# Sequence changes in a minibinder against a bacterial HotDog ACOT-type domain-containing protein

Target sequence: MQFFSRKWVKPEDLNANKTLFGGRLLGWIDEEAAIYAMCQLKDKKVVTKFMSEINFVSAATYGDVIEIGLKTLAFGRTSVTMQCEVRNKDTKQKILTVDKIVFVLLDEDGKPKPHGITMPE

Starting binder sequence: RLIDLGYLSFSELEAEARKAERRVFKHGDDRVLVAERIKDDNGKPRYKFTLYRKDDLPGEFAKLLEN

Co-folded model of the target and the binder:
Amino acid sequence: MQFFSRKWVKPEDLNANKTLFGGRLLGWIDEEAAIYAMCQLKDKKVVTKFMSEINFVSAATYGDVIEIGLKTLAFGRTSVTMQCEVRNKDTKQKILTVDKIVFVLLDEDGKPKPHGITMPE
Amino acid sequence: RLIDLGYLSFSELEAEARKAERRVFKHGDDRVLVAERIKDDNGKPRYKFTLYRKDDLPGEFAKLLEN
Repeated sequence: MQFFSRKWVKPEDLNANKTLFGGRLLGWIDEEAAIYAMCQLKDKKVVTKFMSEINFVSAATYGDVIEIGLKTLAFGRTSVTMQCEVRNKDTKQKILTVDKIVFVLLDEDGKPKPHGITMPE
Repeated sequence: RLIDLGYLSFSELEAEARKAERRVFKHGDDRVLVAERIKDDNGKPRYKFTLYRKDDLPGEFAKLLEN
């Protein structure tokens, strides 16, 4: 598991009870996972297929610094599957995990394209 | 009406998911979160959360997006 991203949780990221909005965090994960998939497949034409299961473990709050970790699980013919963990940088407390995130490589016509990769970098 | 996931905490999302066996939530223009009630290994209810790209949403969930 490599932790590529740090996010400083700011007031605009919080609900009235000062906890991080779930959609805000999932948006950060989607972006970081896309960058990771681009690096693994050596191509920018990737799209998210799905993330499942998304496990809510604990809340993040004002002033927390969180880190997003990713690990390749498998390569399909046109896809890459990864696992995600989000944790508090200081305490290592798990905030959210995703069992599988799947990205598909697309060709210029928007159709799935074989990538030929079998080993993570 | 579809609830936008971007304004829910984790606890609020779980509370909304408990209102039915199957719920969908929008996330931006092209993502859909699906919450499904399932049973754990002990037969107790739990909720499975999956985020899909809208174009890849299984047809069984597509009906829930209708306004």

All structures and outcomes described here were predicted by computation, not measured in experiments.

## Step 1: p.His27Phe, p.Phe49Tyr, p.Arg53Lys and p.Asp56Ser

Relative to the starting sequence, this variant did essentially nothing to predicted binding. Binder Phe27 gained packing against target Leu26 and Gly27 but lacked histidine's hydrogen bond to the Gly23 backbone. Binder Lys53 lost arginine's contacts with target Thr48, while Tyr49 and Ser56 of the binder kept their predecessors' partners. Gains and losses may have cancelled, and the start remained the parent sequence.

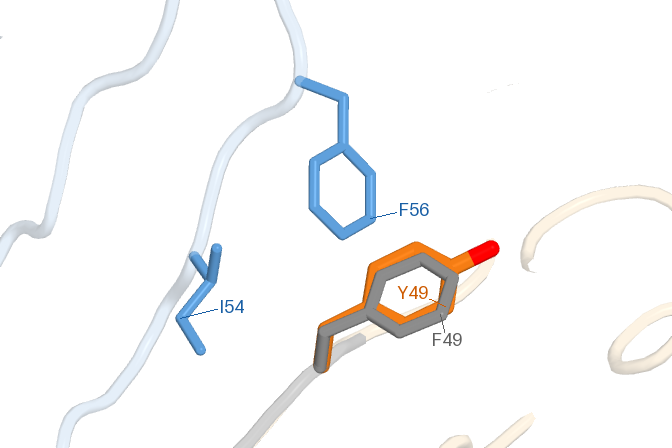
The p.Phe49Tyr change is shown with the old side chain gray, the new one orange, and target Ile54 and Phe56 blue. Dashes in these pictures mark polar contacts in a single prediction; some don't hold up in repeat predictions, and the text doesn't count them.

## Step 2: p.Phe10Met

For this binder, p.Phe10Met was predicted to be binding-neutral and was not kept. Phe10, in the binder's first helix, lay against target Gly22, Leu25, Phe56 and Leu96, whereas methionine retained only Phe56. A flexible hydrophobic side chain apparently sufficed, despite its narrower contact.

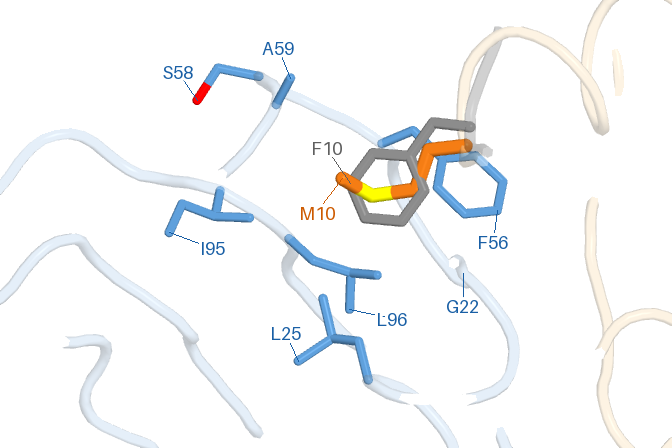
The p.Phe10Met change is shown with target residues including Gly22, Leu25, Phe56 and Leu96.

## Step 3: p.Leu5Ala, p.Glu14Gln, p.Arg31Lys and p.Asp56Val

The modelled effect of these four changes was a tighter hold on the target, and the variant became the parent sequence. Binder Ala5 preserved the backbone hydrogen bond to target Gly23, and binder Gln14 settled against target Phe56, which glutamate had only grazed. Binder Lys31 kept the salt bridge to target Asp30 and rested against Thr48 instead of hydrogen-bonding to it. Binder Val56 still met target Lys49.

Nearby, binder Ser9, Glu12 and His27 gained contacts with target Thr19, Asn15 and Leu26, respectively. The overall fit may have improved, but no single change could be credited.

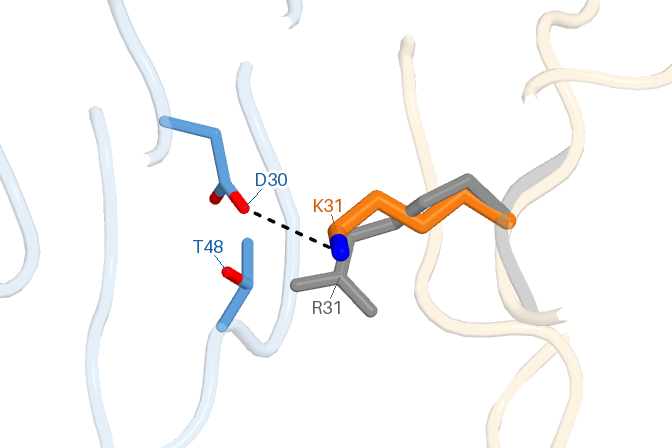
The p.Arg31Lys change is shown beside target Asp30 and Thr48.

## Step 4: p.Phe10Asn, p.Glu12Asp, p.Lys31Thr and p.Arg53Asn

Introducing these changes greatly lowered predicted affinity, and they were discarded. The binder could not be placed reliably, so its new contacts were unknown. Plausibly, polar Asn10 suited the hydrophobic patch around target Phe56 poorly, while the other shortened side chains could not maintain bonds to target Asn15, Asp30 and Thr48.

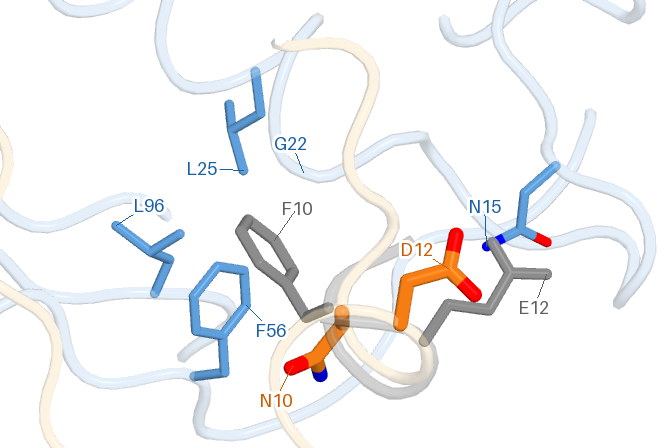
The p.Phe10Asn and p.Glu12Asp changes are shown with target Asn15, Gly22, Leu25, Phe56 and Leu96.

## Step 5: p.Tyr7Lys, p.Leu33Gln, p.Arg46Pro and p.Arg53Met

This variant sharply reduced predicted binding relative to the parent sequence, which was retained. No dependable model of the complex emerged. In the parent, binder Tyr7 and Leu33 had touched target Phe21 and Leu26, while the two arginines had bonded to target Glu53 and the Thr48 backbone. All these contacts were at risk, and proline, lacking a backbone NH, may also have disturbed the binder's third strand.

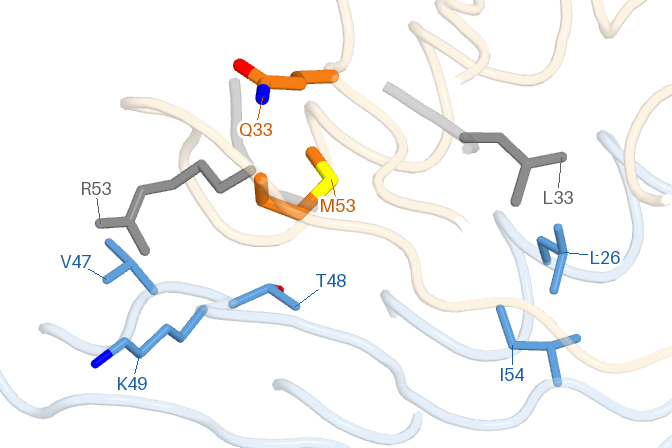
The p.Arg53Met and p.Leu33Gln changes are shown with target Leu26, Val47, Thr48, Lys49 and Ile54.

## Step 6: p.Gly6Arg, p.Tyr7Gly, p.Phe10Met and p.His27Phe

For this binder, the combination hindered predicted binding and was dropped. Binder Gly7 had no ring to lay against target Phe21, and binder Arg6 added no firm contact. Binder Met10 reached only target Phe56 and Ala59, while binder Phe27 again traded a hydrogen bond for packing. Hydrogen bonds along the binder's opening loop also rearranged, leaving several possible causes.

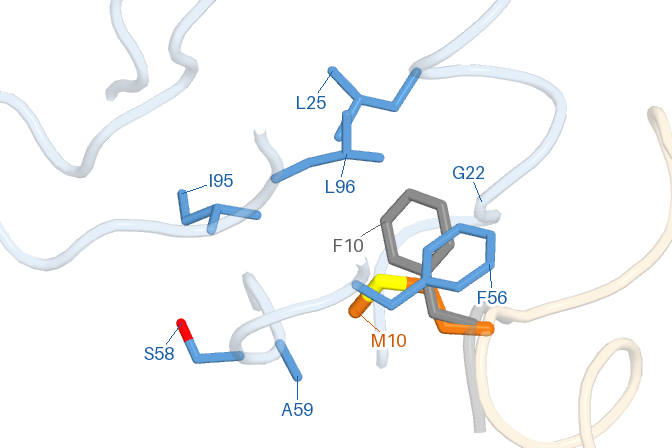
The p.Phe10Met change is shown with target residues including Leu25, Phe56, Ala59 and Leu96.

## Step 7: p.Tyr7Trp

The change was p.Tyr7Trp, and its computed effect was a looser hold. Both rings rested against target Phe21 from the binder's opening loop, so the contacts did not explain the difference. Tyrosine stayed.

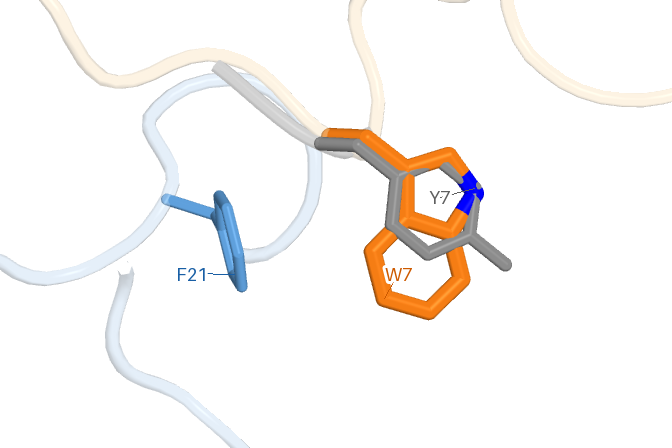
The p.Tyr7Trp change is shown beside target Phe21.

## Step 8: p.Phe10Met

Introducing p.Phe10Met into the current parent sequence left predicted affinity about the same, and phenylalanine was retained. Methionine again touched only target Phe56, and binder His27 slipped away from target Leu26. This tolerance suggested that methionine alone had not caused the decline in step 6.

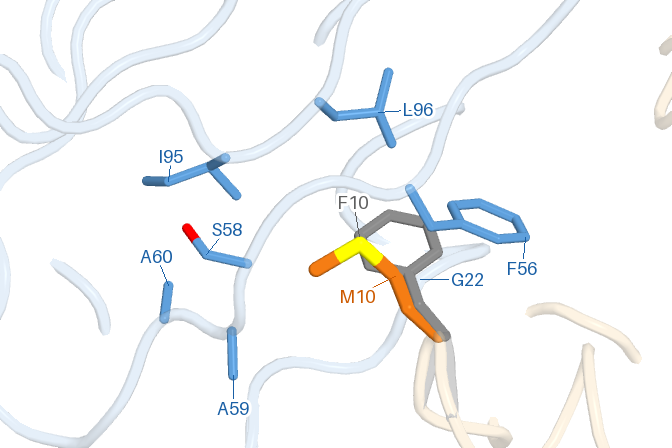
The p.Phe10Met change is shown with target residues including Gly22, Phe56, Ile95 and Leu96.

## Step 9: p.Tyr7Lys, p.Leu8Arg, p.Phe10Glu and p.Arg46Lys

Relative to the parent sequence, this variant greatly reduced predicted binding and was set aside. Binder Arg8 kept the backbone bond to target Gly22 and added one to Gly23, and binder Lys46 preserved the salt bridge to target Glu53. However, binder Lys7 scarcely reached target Phe21, and binder Glu10 met only target Phe56. Replacing rings with charges beside hydrophobic surfaces probably contributed to the loss.

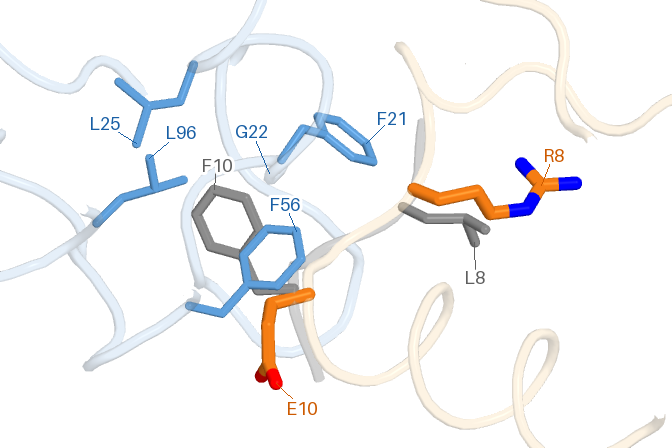
The p.Phe10Glu and p.Leu8Arg changes are shown with target Phe21, Gly22, Leu25, Phe56 and Leu96.

## Step 10: p.Gln14Glu, p.Val24Ile, p.His27Phe and p.Tyr52Phe

For this binder, these changes were predicted to hinder binding, and none was kept. Binder Glu14 largely withdrew from target Phe56, and binder Phe27 gave up the hydrogen bond to target Gly23. Contacts with target Thr19 and Asn15 also disappeared. These losses seemed the likelier causes, since binder position 24 still had no stable partner and binder Phe52 maintained the contact with target Phe50.

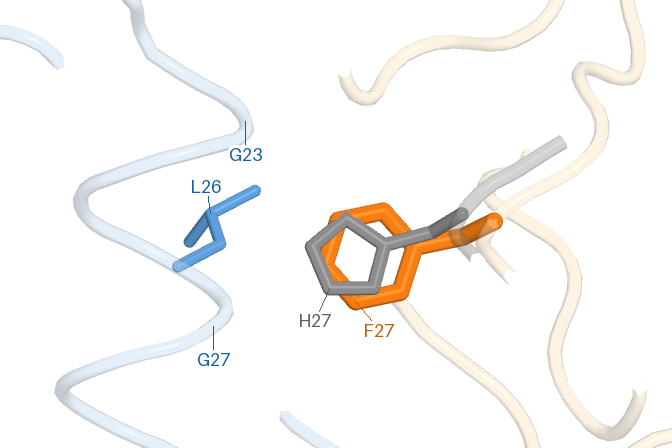
The p.His27Phe change is shown beside target Gly23, Leu26 and Gly27.

## Step 11: p.Gly6Gln, p.Arg46Pro, p.Phe49Leu and p.Leu51Phe

The modelled effect of this set was a looser hold, so the parent sequence stood. Binder Gln6 gained a backbone bond to target Arg24, and binder Phe51 spread onto target Leu26, Asp30 and Thr48. Meanwhile, binder Pro46 forfeited the salt bridge to target Glu53, and packing at binder position 49 shifted from target Phe56 to Ile54. The added contacts apparently did not offset the losses or any strain.

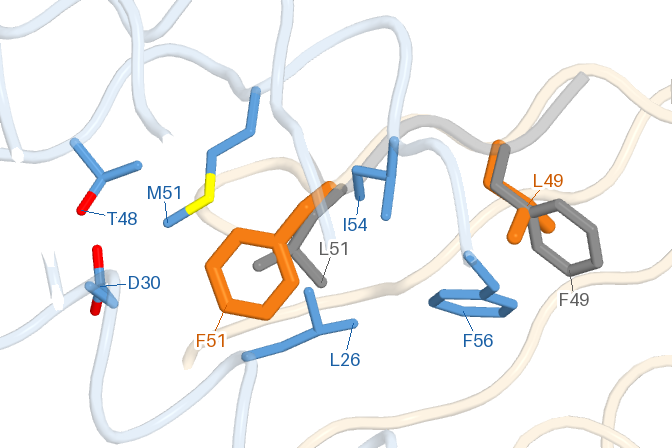
The p.Leu51Phe and p.Phe49Leu changes are shown with target Leu26, Asp30, Thr48, Met51, Ile54 and Phe56.

## Step 12: p.Lys44Arg

Introducing p.Lys44Arg kept predicted affinity about level, and the change was not adopted. Neither side chain made lasting contact with the target from this position in the binder's third strand, and both carried the same charge.

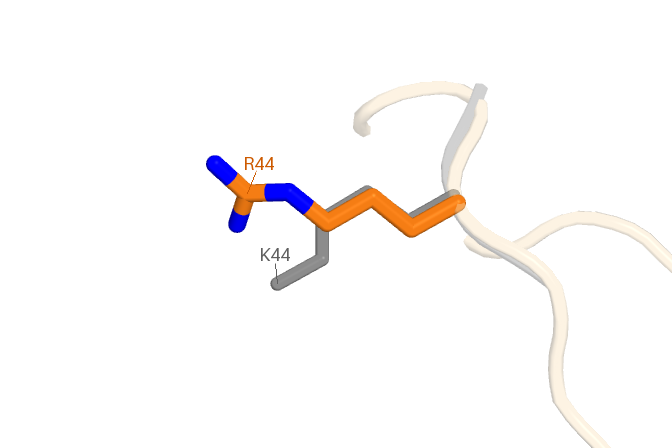
The p.Lys44Arg change is shown with no target residue near enough to be drawn.

## Step 13: p.Leu13Phe

The p.Leu13Phe variant reduced predicted binding relative to the parent sequence and was discarded. Leucine, in the binder's first helix, had only brushed target Gly22 and Phe56, whereas phenylalanine pressed against both and against Gly23. Binder Phe10 shifted from target Leu25 toward Ser58 and Ile95, and contacts with target Thr19 and Asn15 vanished. The larger ring may have displaced its neighbours.

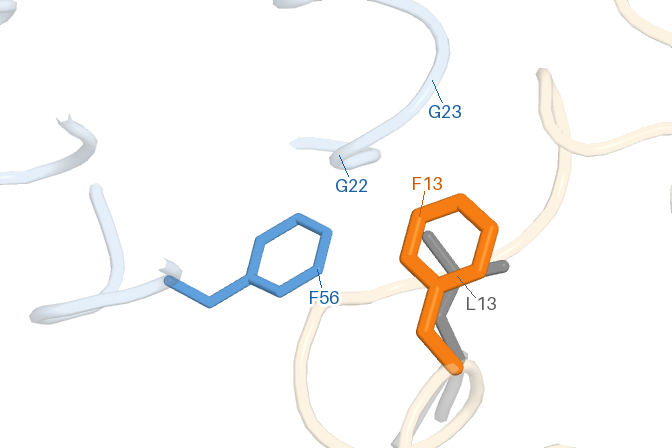
The p.Leu13Phe change is shown beside target Gly22, Gly23 and Phe56.

## Step 14: p.Leu51Ile

For this binder, p.Leu51Ile severely hindered predicted binding, so leucine stayed. Isoleucine preserved the third strand's backbone bond and packing with target Met51 and also reached Leu26 and Ile54. Elsewhere, binder Glu12 and His27 lost their hydrogen bonds to the target, and binder Ser9 left target Thr19. Branching nearer the backbone may have altered how the binder sat, although the contacts did not explain so large a loss.

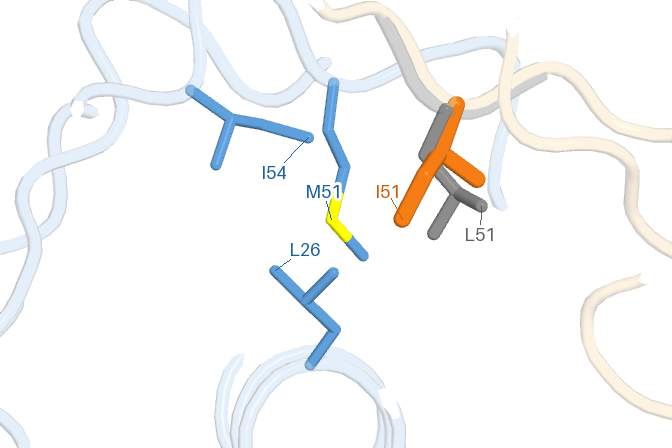
The p.Leu51Ile change is shown beside target Leu26, Met51 and Ile54.

## Step 15: p.His27Asn

The change was p.His27Asn, and its computed effect was a tighter hold, making this variant the parent sequence. In the binder's first strand, asparagine kept the hydrogen bond to the target Gly23 backbone but no longer touched target Leu26, which binder Leu51 now reached. The smaller polar side chain may have allowed a better fit, even though binder Phe10 lost contact with target Leu25, and binder Gln14 with target Phe56.

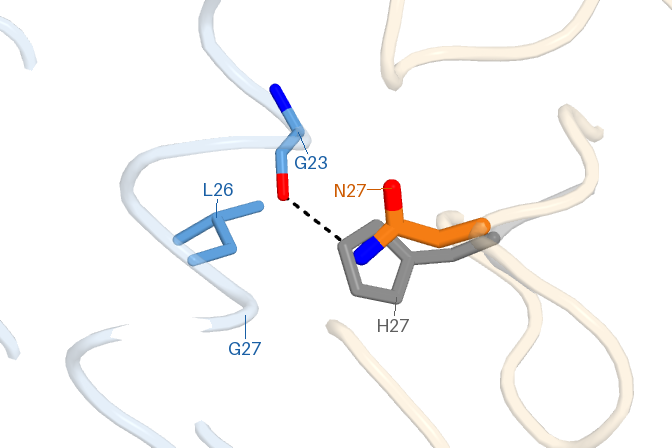
The p.His27Asn change is shown beside target Gly23, Leu26 and Gly27.

## Step 16: p.Leu8Tyr, p.Phe10Tyr, p.Glu12Asn and p.Thr50Tyr

Introducing these changes steeply lowered predicted affinity, and they were not kept. Binder Tyr8 preserved the backbone bond to target Gly22, but binder Tyr10 moved from target Leu26 and Ile54 toward Ser58, Ala59 and Ile95. Binder Asn12 and Tyr50 lacked the earlier hydrogen bonds to target Asn15 and Ser52. Packing against target Phe21 and Leu26 was also lost elsewhere, suggesting that the added bulk had unsettled the interface.

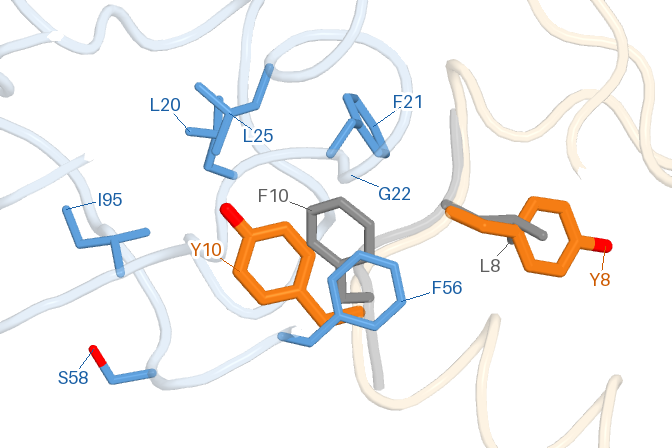
The p.Phe10Tyr and p.Leu8Tyr changes are shown with target residues including Phe21, Gly22, Phe56, Ser58 and Ile95.

## The resulting design

The best design came from step 15 and carried p.Leu5Ala, p.Glu14Gln, p.His27Asn, p.Arg31Lys and p.Asp56Val. It was predicted to bind far better than the start, with a confidently modelled interface.

Final binder sequence: RLIDAGYLSFSELQAEARKAERRVFKNGDDKVLVAERIKDDNGKPRYKFTLYRKDVLPGEFAKLLEN

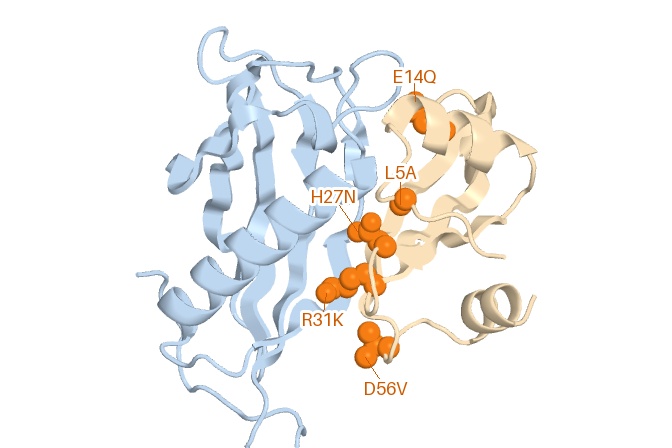
The final complex is shown with the target pale blue, the binder pale orange and the side chains that differ from the start as orange spheres.

## What the predictions favored

The predictions favored backbone hydrogen bonds from binder positions 49, 51 and 53 to target Ile54, Met51 and Lys49, and from binder positions 5 and 8 to target Gly23 and Gly22. Hydrophobic packing came from binder Tyr7 and Tyr52 on target Phe21 and Phe50, binder Leu33 and Leu51 on target Leu26, and phenylalanine or methionine at binder position 10 on target Phe56.

Among polar groups, they favored a small hydrogen-bond donor, asparagine, at binder position 27. The best design also held positive charges at positions 31 and 46, facing target Asp30 and Glu53, and hydrogen bonds from its Glu12, Thr50 and Arg53 to target Asn15, Ser52 and Thr48.

Single changes argued against Trp7, Phe13 and especially Ile51 in the binder. Asparagine, glutamate or tyrosine at its position 10, lysine or glycine at 7, and proline at 46 were suspect, though tested only in combinations. Extra bulk or extra contacts did not by themselves improve predicted binding.